The surface this antibody Fv covered was mostly helical, a patch of leucines, methionines and a tyrosine with polar and acidic side chains around it. It belonged to a bacterial transposon-transfer assisting protein. Every complex we will look at was modelled, so the structures and the binding outcomes alike are predictions, not measurements.

The target sequence: MMNFTQDERNMMMLYSPGTRSGLCEALTLMKEQLSEDESELFALADSVLRKVSAMDDAAFEKLNLYPD

The starting design: VH: QVQLVQSGAEVKKPGSSVKVSCKASGGSFRRYFISWVRQAPGQGLEWMGGIPTLLGIANYAQKFQGRVTITADESTSTAYMELSSLRSEDTAVYYCARIYFPSDTLGFDYWGRGTLVTVSS VL: DIQMTQSPSTLSASVGDRVTITCRASEGIGNYLAWYQQKPGKAPKLLIYKASSLESGVPSRFSGSRSGTEFTLTISSLQPDDFATYYCQQISGPPSTFGGGTKVEIK

Backbone model:
Amino acid sequence: MMNFTQDERNMMMLYSPGTRSGLCEALTLMKEQLSEDESELFALADSVLRKVSAMDDAAFEKLNLYPD
Amino acid sequence: QVQLVQSGAEVKKPGSSVKVSCKASGGSFRRYFISWVRQAPGQGLEWMGGIPTLLGIANYAQKFQGRVTITADESTSTAYMELSSLRSEDTAVYYCARIYFPSDTLGFDYWGRGTLVTVSS
Amino acid sequence: DIQMTQSPSTLSASVGDRVTITCRASEGIGNYLAWYQQKPGKAPKLLIYKASSLESGVPSRFSGSRSGTEFTLTISSLQPDDFATYYCQQISGPPSTFGGGTKVEIK
Repeated sequence: MMNFTQDERNMMMLYSPGTRSGLCEALTLMKEQLSEDESELFALADSVLRKVSAMDDAAFEKLNLYPD
Repeated sequence: QVQLVQSGAEVKKPGSSVKVSCKASGGSFRRYFISWVRQAPGQGLEWMGGIPTLLGIANYAQKFQGRVTITADESTSTAYMELSSLRSEDTAVYYCARIYFPSDTLGFDYWGRGTLVTVSS
Repeated sequence: DIQMTQSPSTLSASVGDRVTITCRASEGIGNYLAWYQQKPGKAPKLLIYKASSLESGVPSRFSGSRSGTEFTLTISSLQPDDFATYYCQQISGPPSTFGGGTKVEIK
């Protein structure tokens, strides 16, 4: 069972283009763009990327259709 | 103090394009999610699309897909919305608004004053 | 797309009245709902975020609540400054959508 923290859900709600692969690409780019002093935001993006990468597209689409 | 300053009013002919700017000041632009919202005279608010400024990858409402382009320029702290193939029904006030992330406030807490775009022949 | 059905479209009230405005989402959006106030010629102003959290500087007579996919904005005792149009907005994911608005007019 994949659980997301509130900050992780907020990140997905703001940065997701609506597909799993698109979100993975966006979070990868975000990690590349963050500066050294943004380590907390980097860790948040890394955590979301790890969780989203571990699910398939169908599971991701169910997550998008039935938010908490 | 956070401000979003929009470009001035425009009068356009059908079939042309308009590009509206939204310059941010008083905050960290790279942390903004900028949305564009329009309001036709006497009508409600309509979300057009938005862009997380750090990434520069925009999302659009289906109605505007293919006609709208939203971009962000971090070096000037400015977001842009370009609407092409203009029609008379595109006459509206166009607002930019922001959400700051990370933040507990998940809502558009700062808005530009709006840019009137009039499309007439 | 998630549709936001807002009611009523127009509401007549007097100073001191309790005013209730409702939005219903066509599918689950959690608490990712905001309420805005708009006066003629002005940009919208954020009142409530996350369904029930009051924005800084907004009077405590404003409150928001959620029951499932139904969301309510309440003004406990209407003041002269509160005659305006109110909008809900879901921000649970793209595309974001607004309700149709509720104009609160003086009776």

Residues are numbered sequentially along each chain, not by an antibody scheme. Binder residues carry the label VH or VL, and all others belong to the target. Each trial was built on, and compared with, the best design up to that point, which I will call the current lead.

## Trial 1: VL Gly30 to glutamate

We begin in CDR-L1, with glutamate in place of VL Gly30. The glycine had no lasting contact with the target. The predicted call: no difference, so the starting design remained the current lead.

The glutamate formed a salt bridge with Arg9, but it also sat near the negative charge of Asp68. The attraction and the repulsion may have cancelled.

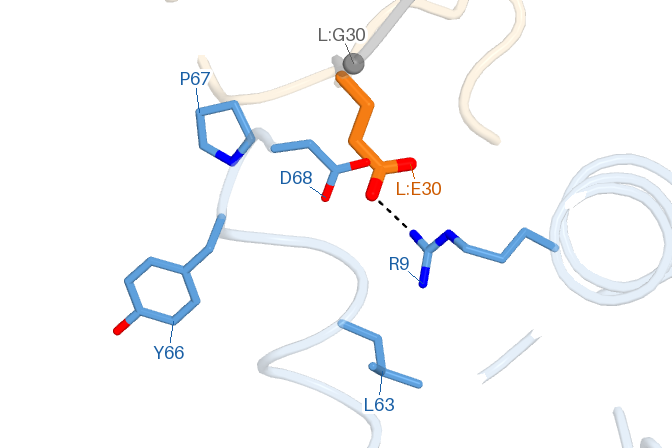
Glutamate in place of VL Gly30, near target Arg9, Tyr66 and Asp68, with the old side chain gray, the new one orange and target residues blue, as in all the close-ups. Only one of the repeated predictions is pictured each time, with dashes for its possible hydrogen bonds; the text follows the consensus of the predictions, so the two can differ.

## Trial 2: VH Arg31 to histidine

Next came histidine in place of VH Arg31, in CDR-H1. The arginine had made a salt bridge with Glu38 and rested against Leu41. This replacement strengthened predicted binding and was carried forward in a new current lead.

The histidine hydrogen-bonded to Glu38 and packed against it, while the Leu41 contact dropped away. Why would giving up a salt bridge help? VH Arg30 had also been paired with Glu38, so a second positive charge may have added little. A compact ring also has less freedom to lose on binding than a long, flexible arginine.

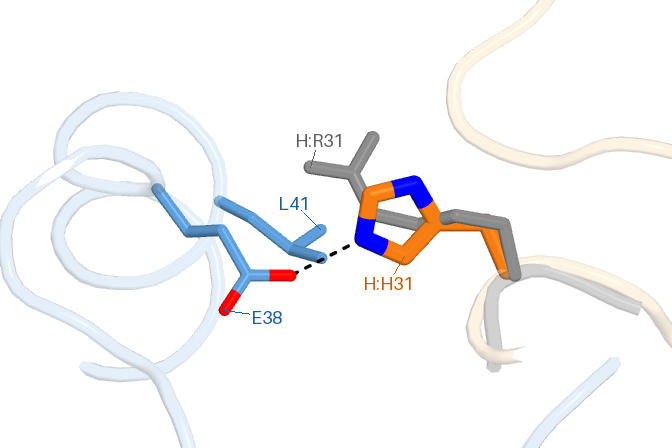
Histidine in place of VH Arg31, with target Glu38 and Leu41.

## Trial 3: VL Gly30 to asparagine

Back in CDR-L1, the replacement was asparagine in place of VL Gly30, which in the current lead just grazed Tyr66. Introducing it left the predicted affinity about the same, and the glycine stayed.

The asparagine lay against Pro67. A small contact at the edge of the interface was apparently worth little.

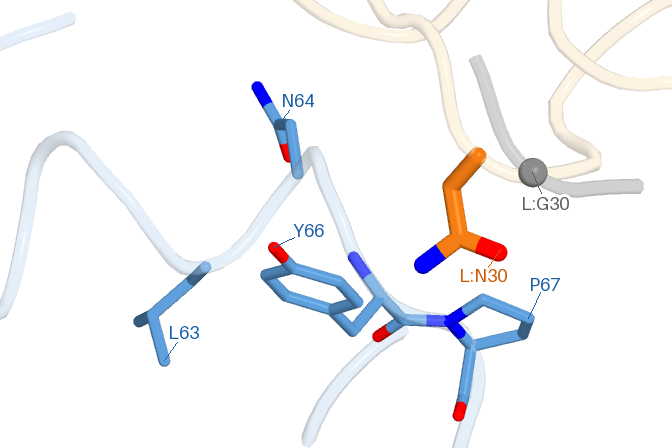
Asparagine in place of VL Gly30, with target Leu63, Asn64, Tyr66 and Pro67.

## Trial 4: VH Leu54 to threonine

In CDR-H2, threonine went in place of VH Leu54, which had nestled against Met30, Gln33 and Leu34. The modelled call: worse. The current lead kept its leucine.

Threonine only brushed those residues and Tyr15. Elsewhere, VH His31 lost its hydrogen bond to Glu38 and picked up Leu41, and VH Pro102 met Glu40. The likely trouble was that a shorter, more polar side chain left a largely greasy patch poorly covered.

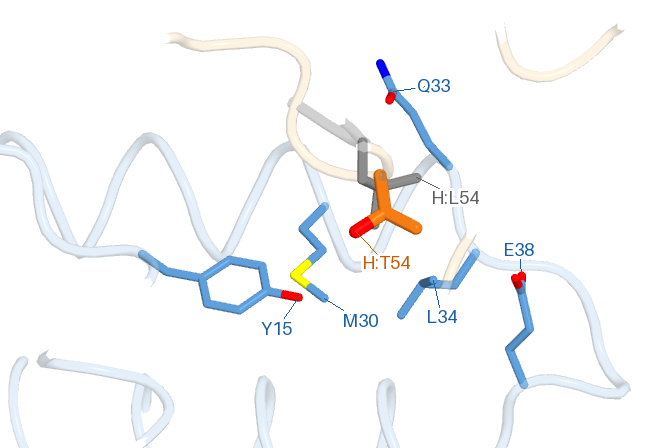
Threonine in place of VH Leu54, with target Tyr15, Met30, Gln33, Leu34 and Glu38.

## Trial 5: VH Pro52 to aspartate

In the same loop came aspartate in place of VH Pro52, whose ring had rested on Tyr15. This left computed binding essentially unchanged and was not adopted.

The aspartate also lay against Tyr15. VH Phe33 gained a contact with that tyrosine, while VH Ile99 lost its hold on Leu14. These shifts may have offset each other, and the loop did not seem to depend on proline here.

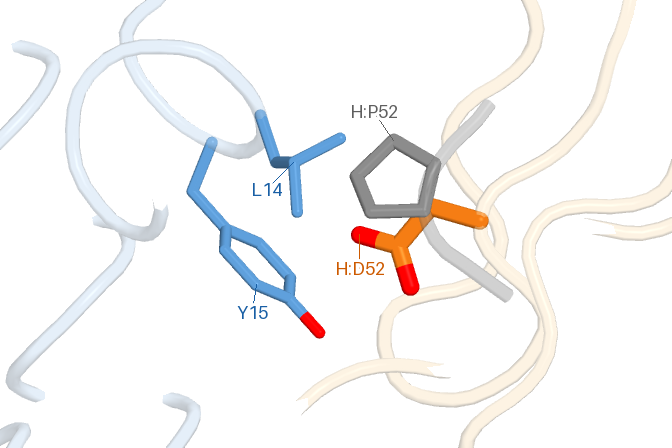
Aspartate in place of VH Pro52, with target Leu14 and Tyr15.

## Trial 6: VL Gly28 to leucine

This trial put leucine in place of VL Gly28, a CDR-L1 residue that had only skimmed Tyr66. Introducing the larger side chain had no clear effect on predicted affinity, so the current lead stood.

The leucine made equally faint contact with Tyr66. Across the interface, VH His31 gained Leu41 and VH Phe101 lost Tyr15. Hydrophobic bulk pays when it gets buried, and this position probably offered little to bury it against.

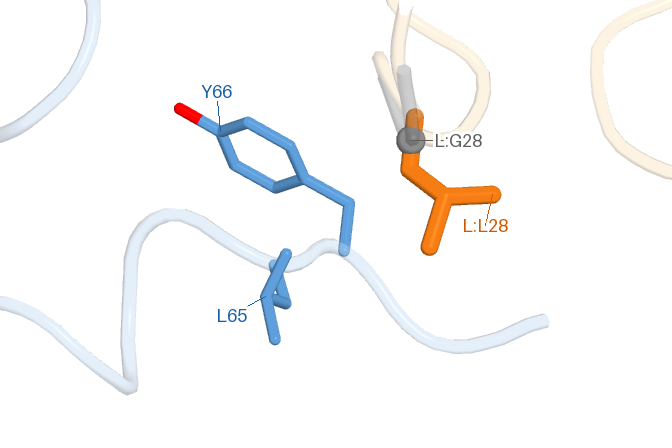
Leucine in place of VL Gly28, with target Leu65 and Tyr66.

## Trial 7: VL Gly30 to phenylalanine

Then came phenylalanine in place of VL Gly30, again starting from that glancing contact with Tyr66. The computed call: no difference, and nothing was carried forward.

The ring settled on Pro67, and VH Phe101 lost its contact with Tyr15. Acidic, polar and aromatic side chains had now all fared like glycine here, which suggests a tolerant position on the rim.

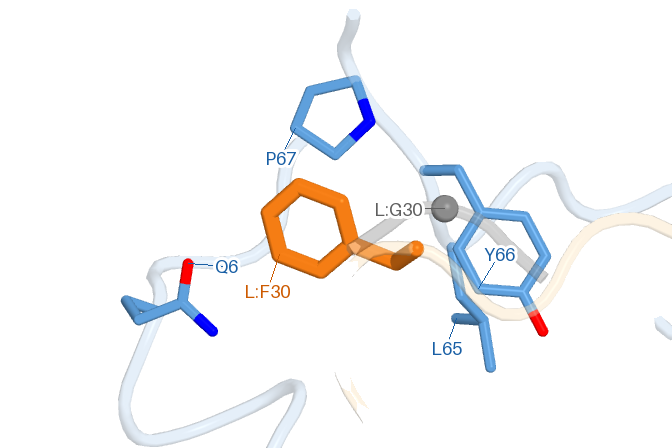
Phenylalanine in place of VL Gly30, with target Gln6, Leu65, Tyr66 and Pro67.

## Trial 8: VH Pro102 to isoleucine

Moving to CDR-H3, we have isoleucine in place of VH Pro102. The proline had made only light contact with Leu41. This replacement greatly weakened predicted binding and was dropped.

The isoleucine touched Leu41 just as lightly, so the contacts did not explain the loss. Proline restricts the backbone, and one plausible reading is that it held the loop in shape, positioning its neighbour VH Phe101.

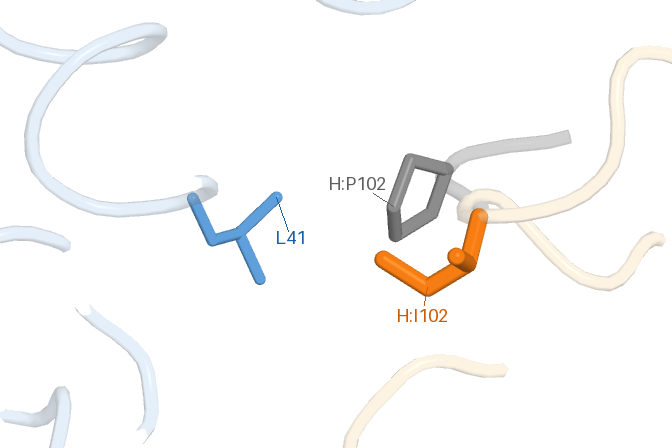
Isoleucine in place of VH Pro102, with target Leu41.

## Trial 9: VH Leu54 to isoleucine

Here the replacement was isoleucine in place of VH Leu54, the residue covering Met30, Gln33 and Leu34. Introducing this isomer left the modelled affinity about where it was, and leucine was retained.

Isoleucine kept the same partners. Like threonine, it branches at the beta carbon, so branching was probably not threonine's problem. Size and hydrophobicity seemed to matter more than exact shape.

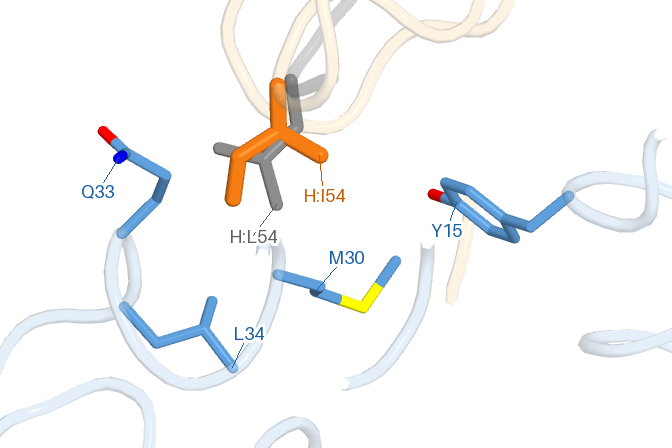
Isoleucine in place of VH Leu54, with target Tyr15, Met30, Gln33 and Leu34.

## Trial 10: VL Tyr32 to valine

Now consider valine in place of VL Tyr32, in CDR-L1. The tyrosine had hydrogen-bonded to Gln6 and Asn10 and packed against Met13 and Tyr66. The predicted call: better. Valine joined VH His31 in the current lead.

Of the old partners, only Tyr66 remained, and VH Leu54 also lost touch with Leu34. The contacts alone did not account for the gain. Perhaps the bulky ring had crowded this side of the interface, and its hydrogen bonds had done little more than replace those to water.

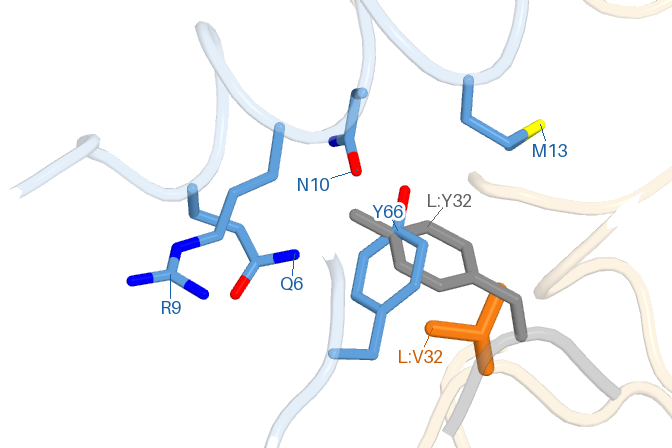
Valine in place of VL Tyr32, with target Gln6, Arg9, Asn10, Met13 and Tyr66.

## Trial 11: VL Asn31 to lysine

One residue along, lysine went in place of VL Asn31, which had no consistent contact with the target. Computed binding was much the same, and the current lead held.

The lysine found no stable partner either. The target had acidic residues on offer, but this charge was presumably too far from them to matter.

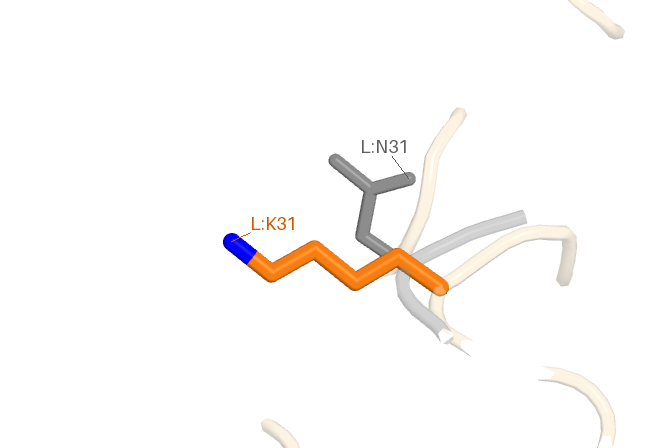
Lysine in place of VL Asn31, with no target residue near enough to be drawn.

## Trial 12: VH Thr105 to alanine

In CDR-H3, alanine went in place of VH Thr105, another residue without a persistent target contact. Introducing it left the expected affinity unchanged, so the threonine stayed.

Alanine did not engage the target either. The threonine's hydroxyl and methyl groups were apparently needed neither for contact nor for shaping the loop.

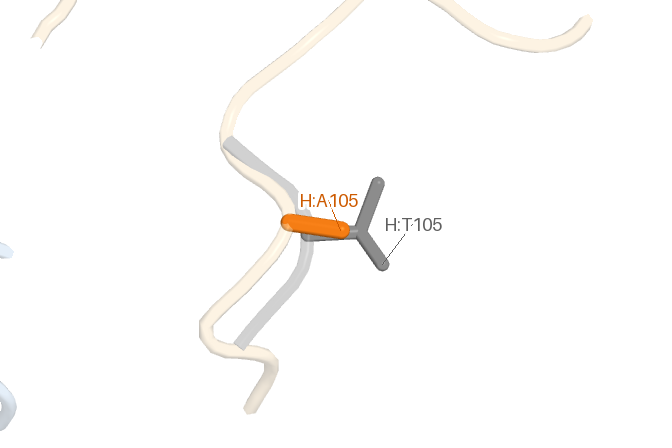
Alanine in place of VH Thr105, with no target residue near enough to be drawn.

## Trial 13: VH Phe101 to leucine

Also in CDR-H3 came leucine in place of VH Phe101. The ring had sat among Asn10, Met11, Leu14, Tyr15, Leu41 and Leu44. The modelled call: far worse, and the replacement was discarded.

Leucine reached only Leu14 and Tyr15, and VL Ser92 lost Tyr66. VH Leu54 regained Leu34 and the VH Ser103 backbone hydrogen-bonded to Asn10, but these did not compensate. The pocket probably needed the reach and broad face of the ring, and hydrophobicity alone was not enough.

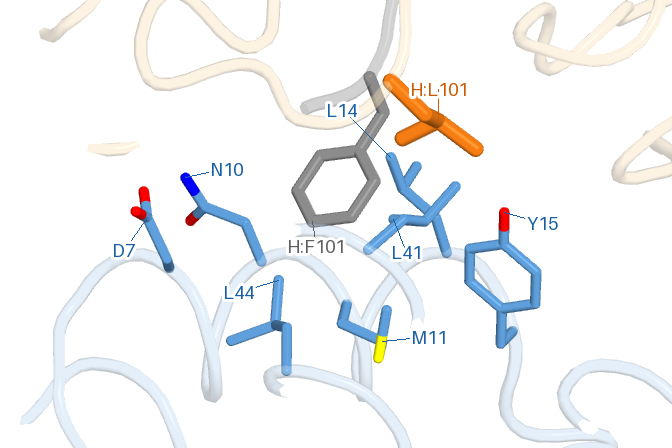
Leucine in place of VH Phe101, with target Asn10, Met11, Leu14, Tyr15, Leu41 and Leu44.

## Trial 14: VL Ser92 to phenylalanine

In CDR-L3, phenylalanine went in place of VL Ser92, which had lain against Tyr66. This weakened predicted binding, and the current lead kept its serine.

The ring also contacted Tyr66. VH Leu106 gained that tyrosine too, and the VH Ser103 backbone hydrogen-bonded to Asn10, while VH Pro102 lost Leu41. The added bulk may have nudged CDR-H3 out of its preferred seat, though the contacts gave no firm answer.

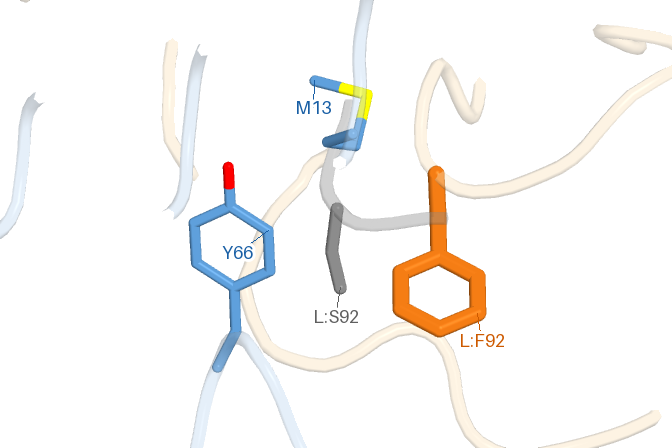
Phenylalanine in place of VL Ser92, with target Met13 and Tyr66.

## Trial 15: VL Ile91 to leucine

Next door, leucine went in place of VL Ile91, which had packed against Met13. Introducing it made no real difference to computed affinity, and it was not kept.

Leucine only grazed Met13, and VH Leu106 lost its own contact with that methionine. Close packing on Met13 therefore seemed to contribute little.

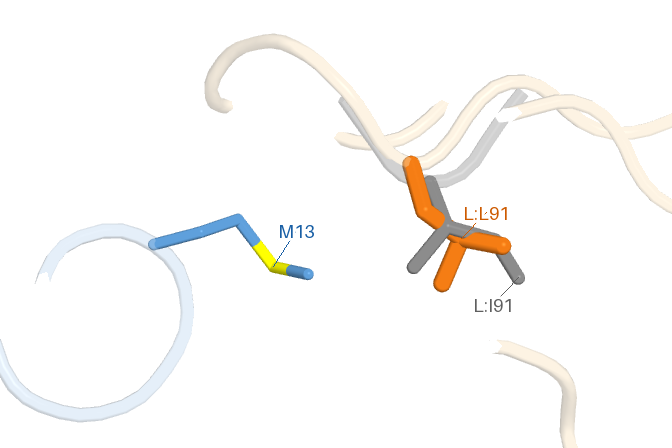
Leucine in place of VL Ile91, with target Met13.

## Trial 16: VH Pro52 to isoleucine

Returning to CDR-H2, we have isoleucine in place of VH Pro52, the proline resting on Tyr15. The predicted call: better, making this the current lead.

Isoleucine kept the Tyr15 contact, VH Phe33 gained it, and VH Leu54 closed onto Gln33 and Leu34. Meanwhile VH Phe101 lost Tyr15, and VH Leu106 and VL Ile91 lost Met13. Aspartate had also brought VH Phe33 onto Tyr15 without benefit, so that contact was unlikely to be the whole story. More probably, a larger hydrophobic side chain suited the tyrosine ring and helped seat the loop.

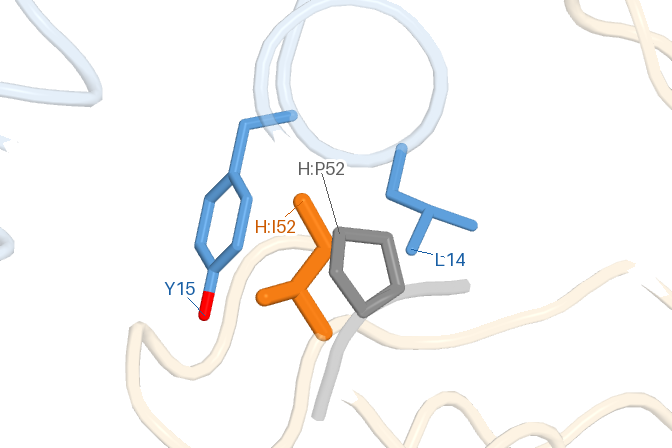
Isoleucine in place of VH Pro52, with target Leu14 and Tyr15.

## What this target wants

The best design overall carried histidine in place of VH Arg31, isoleucine in place of VH Pro52 and valine in place of VL Tyr32. It was predicted to bind far better than the start, with a confidently modelled interface.

Its sequence: VH: QVQLVQSGAEVKKPGSSVKVSCKASGGSFRHYFISWVRQAPGQGLEWMGGIITLLGIANYAQKFQGRVTITADESTSTAYMELSSLRSEDTAVYYCARIYFPSDTLGFDYWGRGTLVTVSS VL: DIQMTQSPSTLSASVGDRVTITCRASEGIGNVLAWYQQKPGKAPKLLIYKASSLESGVPSRFSGSRSGTEFTLTISSLQPDDFATYYCQQISGPPSTFGGGTKVEIK

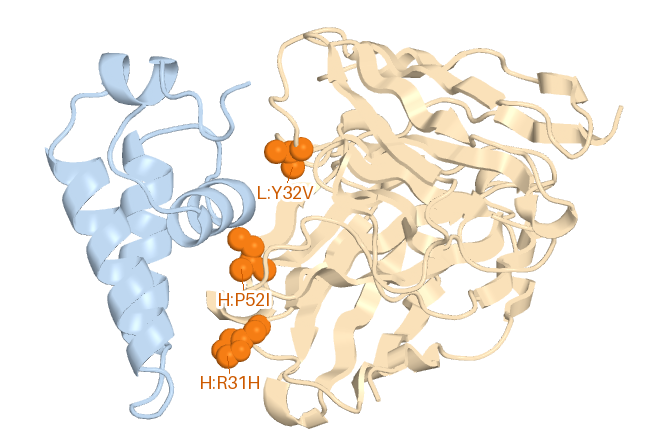
The whole final complex, with the target pale blue, the binder pale orange and the side chains that differ from the start as orange spheres.

The predictions favored a hydrophobic centre supplied by VH. That meant an aromatic ring at VH 101, reaching Met11, Leu14, Leu41 and Leu44, with proline beside it at VH 102. It also meant isoleucine at VH 52 against Tyr15, and leucine or isoleucine at VH 54 over Met30, Gln33 and Leu34. VH Phe33, Leu55, Ile99 and Leu106 completed this surface, although they were never varied.

Around that centre, the predictions favored histidine at VH 31, sharing Glu38 with VH Arg30, and small side chains near Tyr66: valine at VL 32 and serine at VL 92. In the final model, VH Ser103, VH Asp104 and VL Lys50 hydrogen-bonded to Asn10, and VL Arg66 paired with Asp68, but these too went untested.

The replacements tried at VL 28, 30, 31 and 91 and at VH 105 bought nothing in predicted binding. The moves to avoid, by these predictions, were a small polar residue at VH 54, a bulky ring at VL 92 and, above all, giving up VH Phe101 or VH Pro102.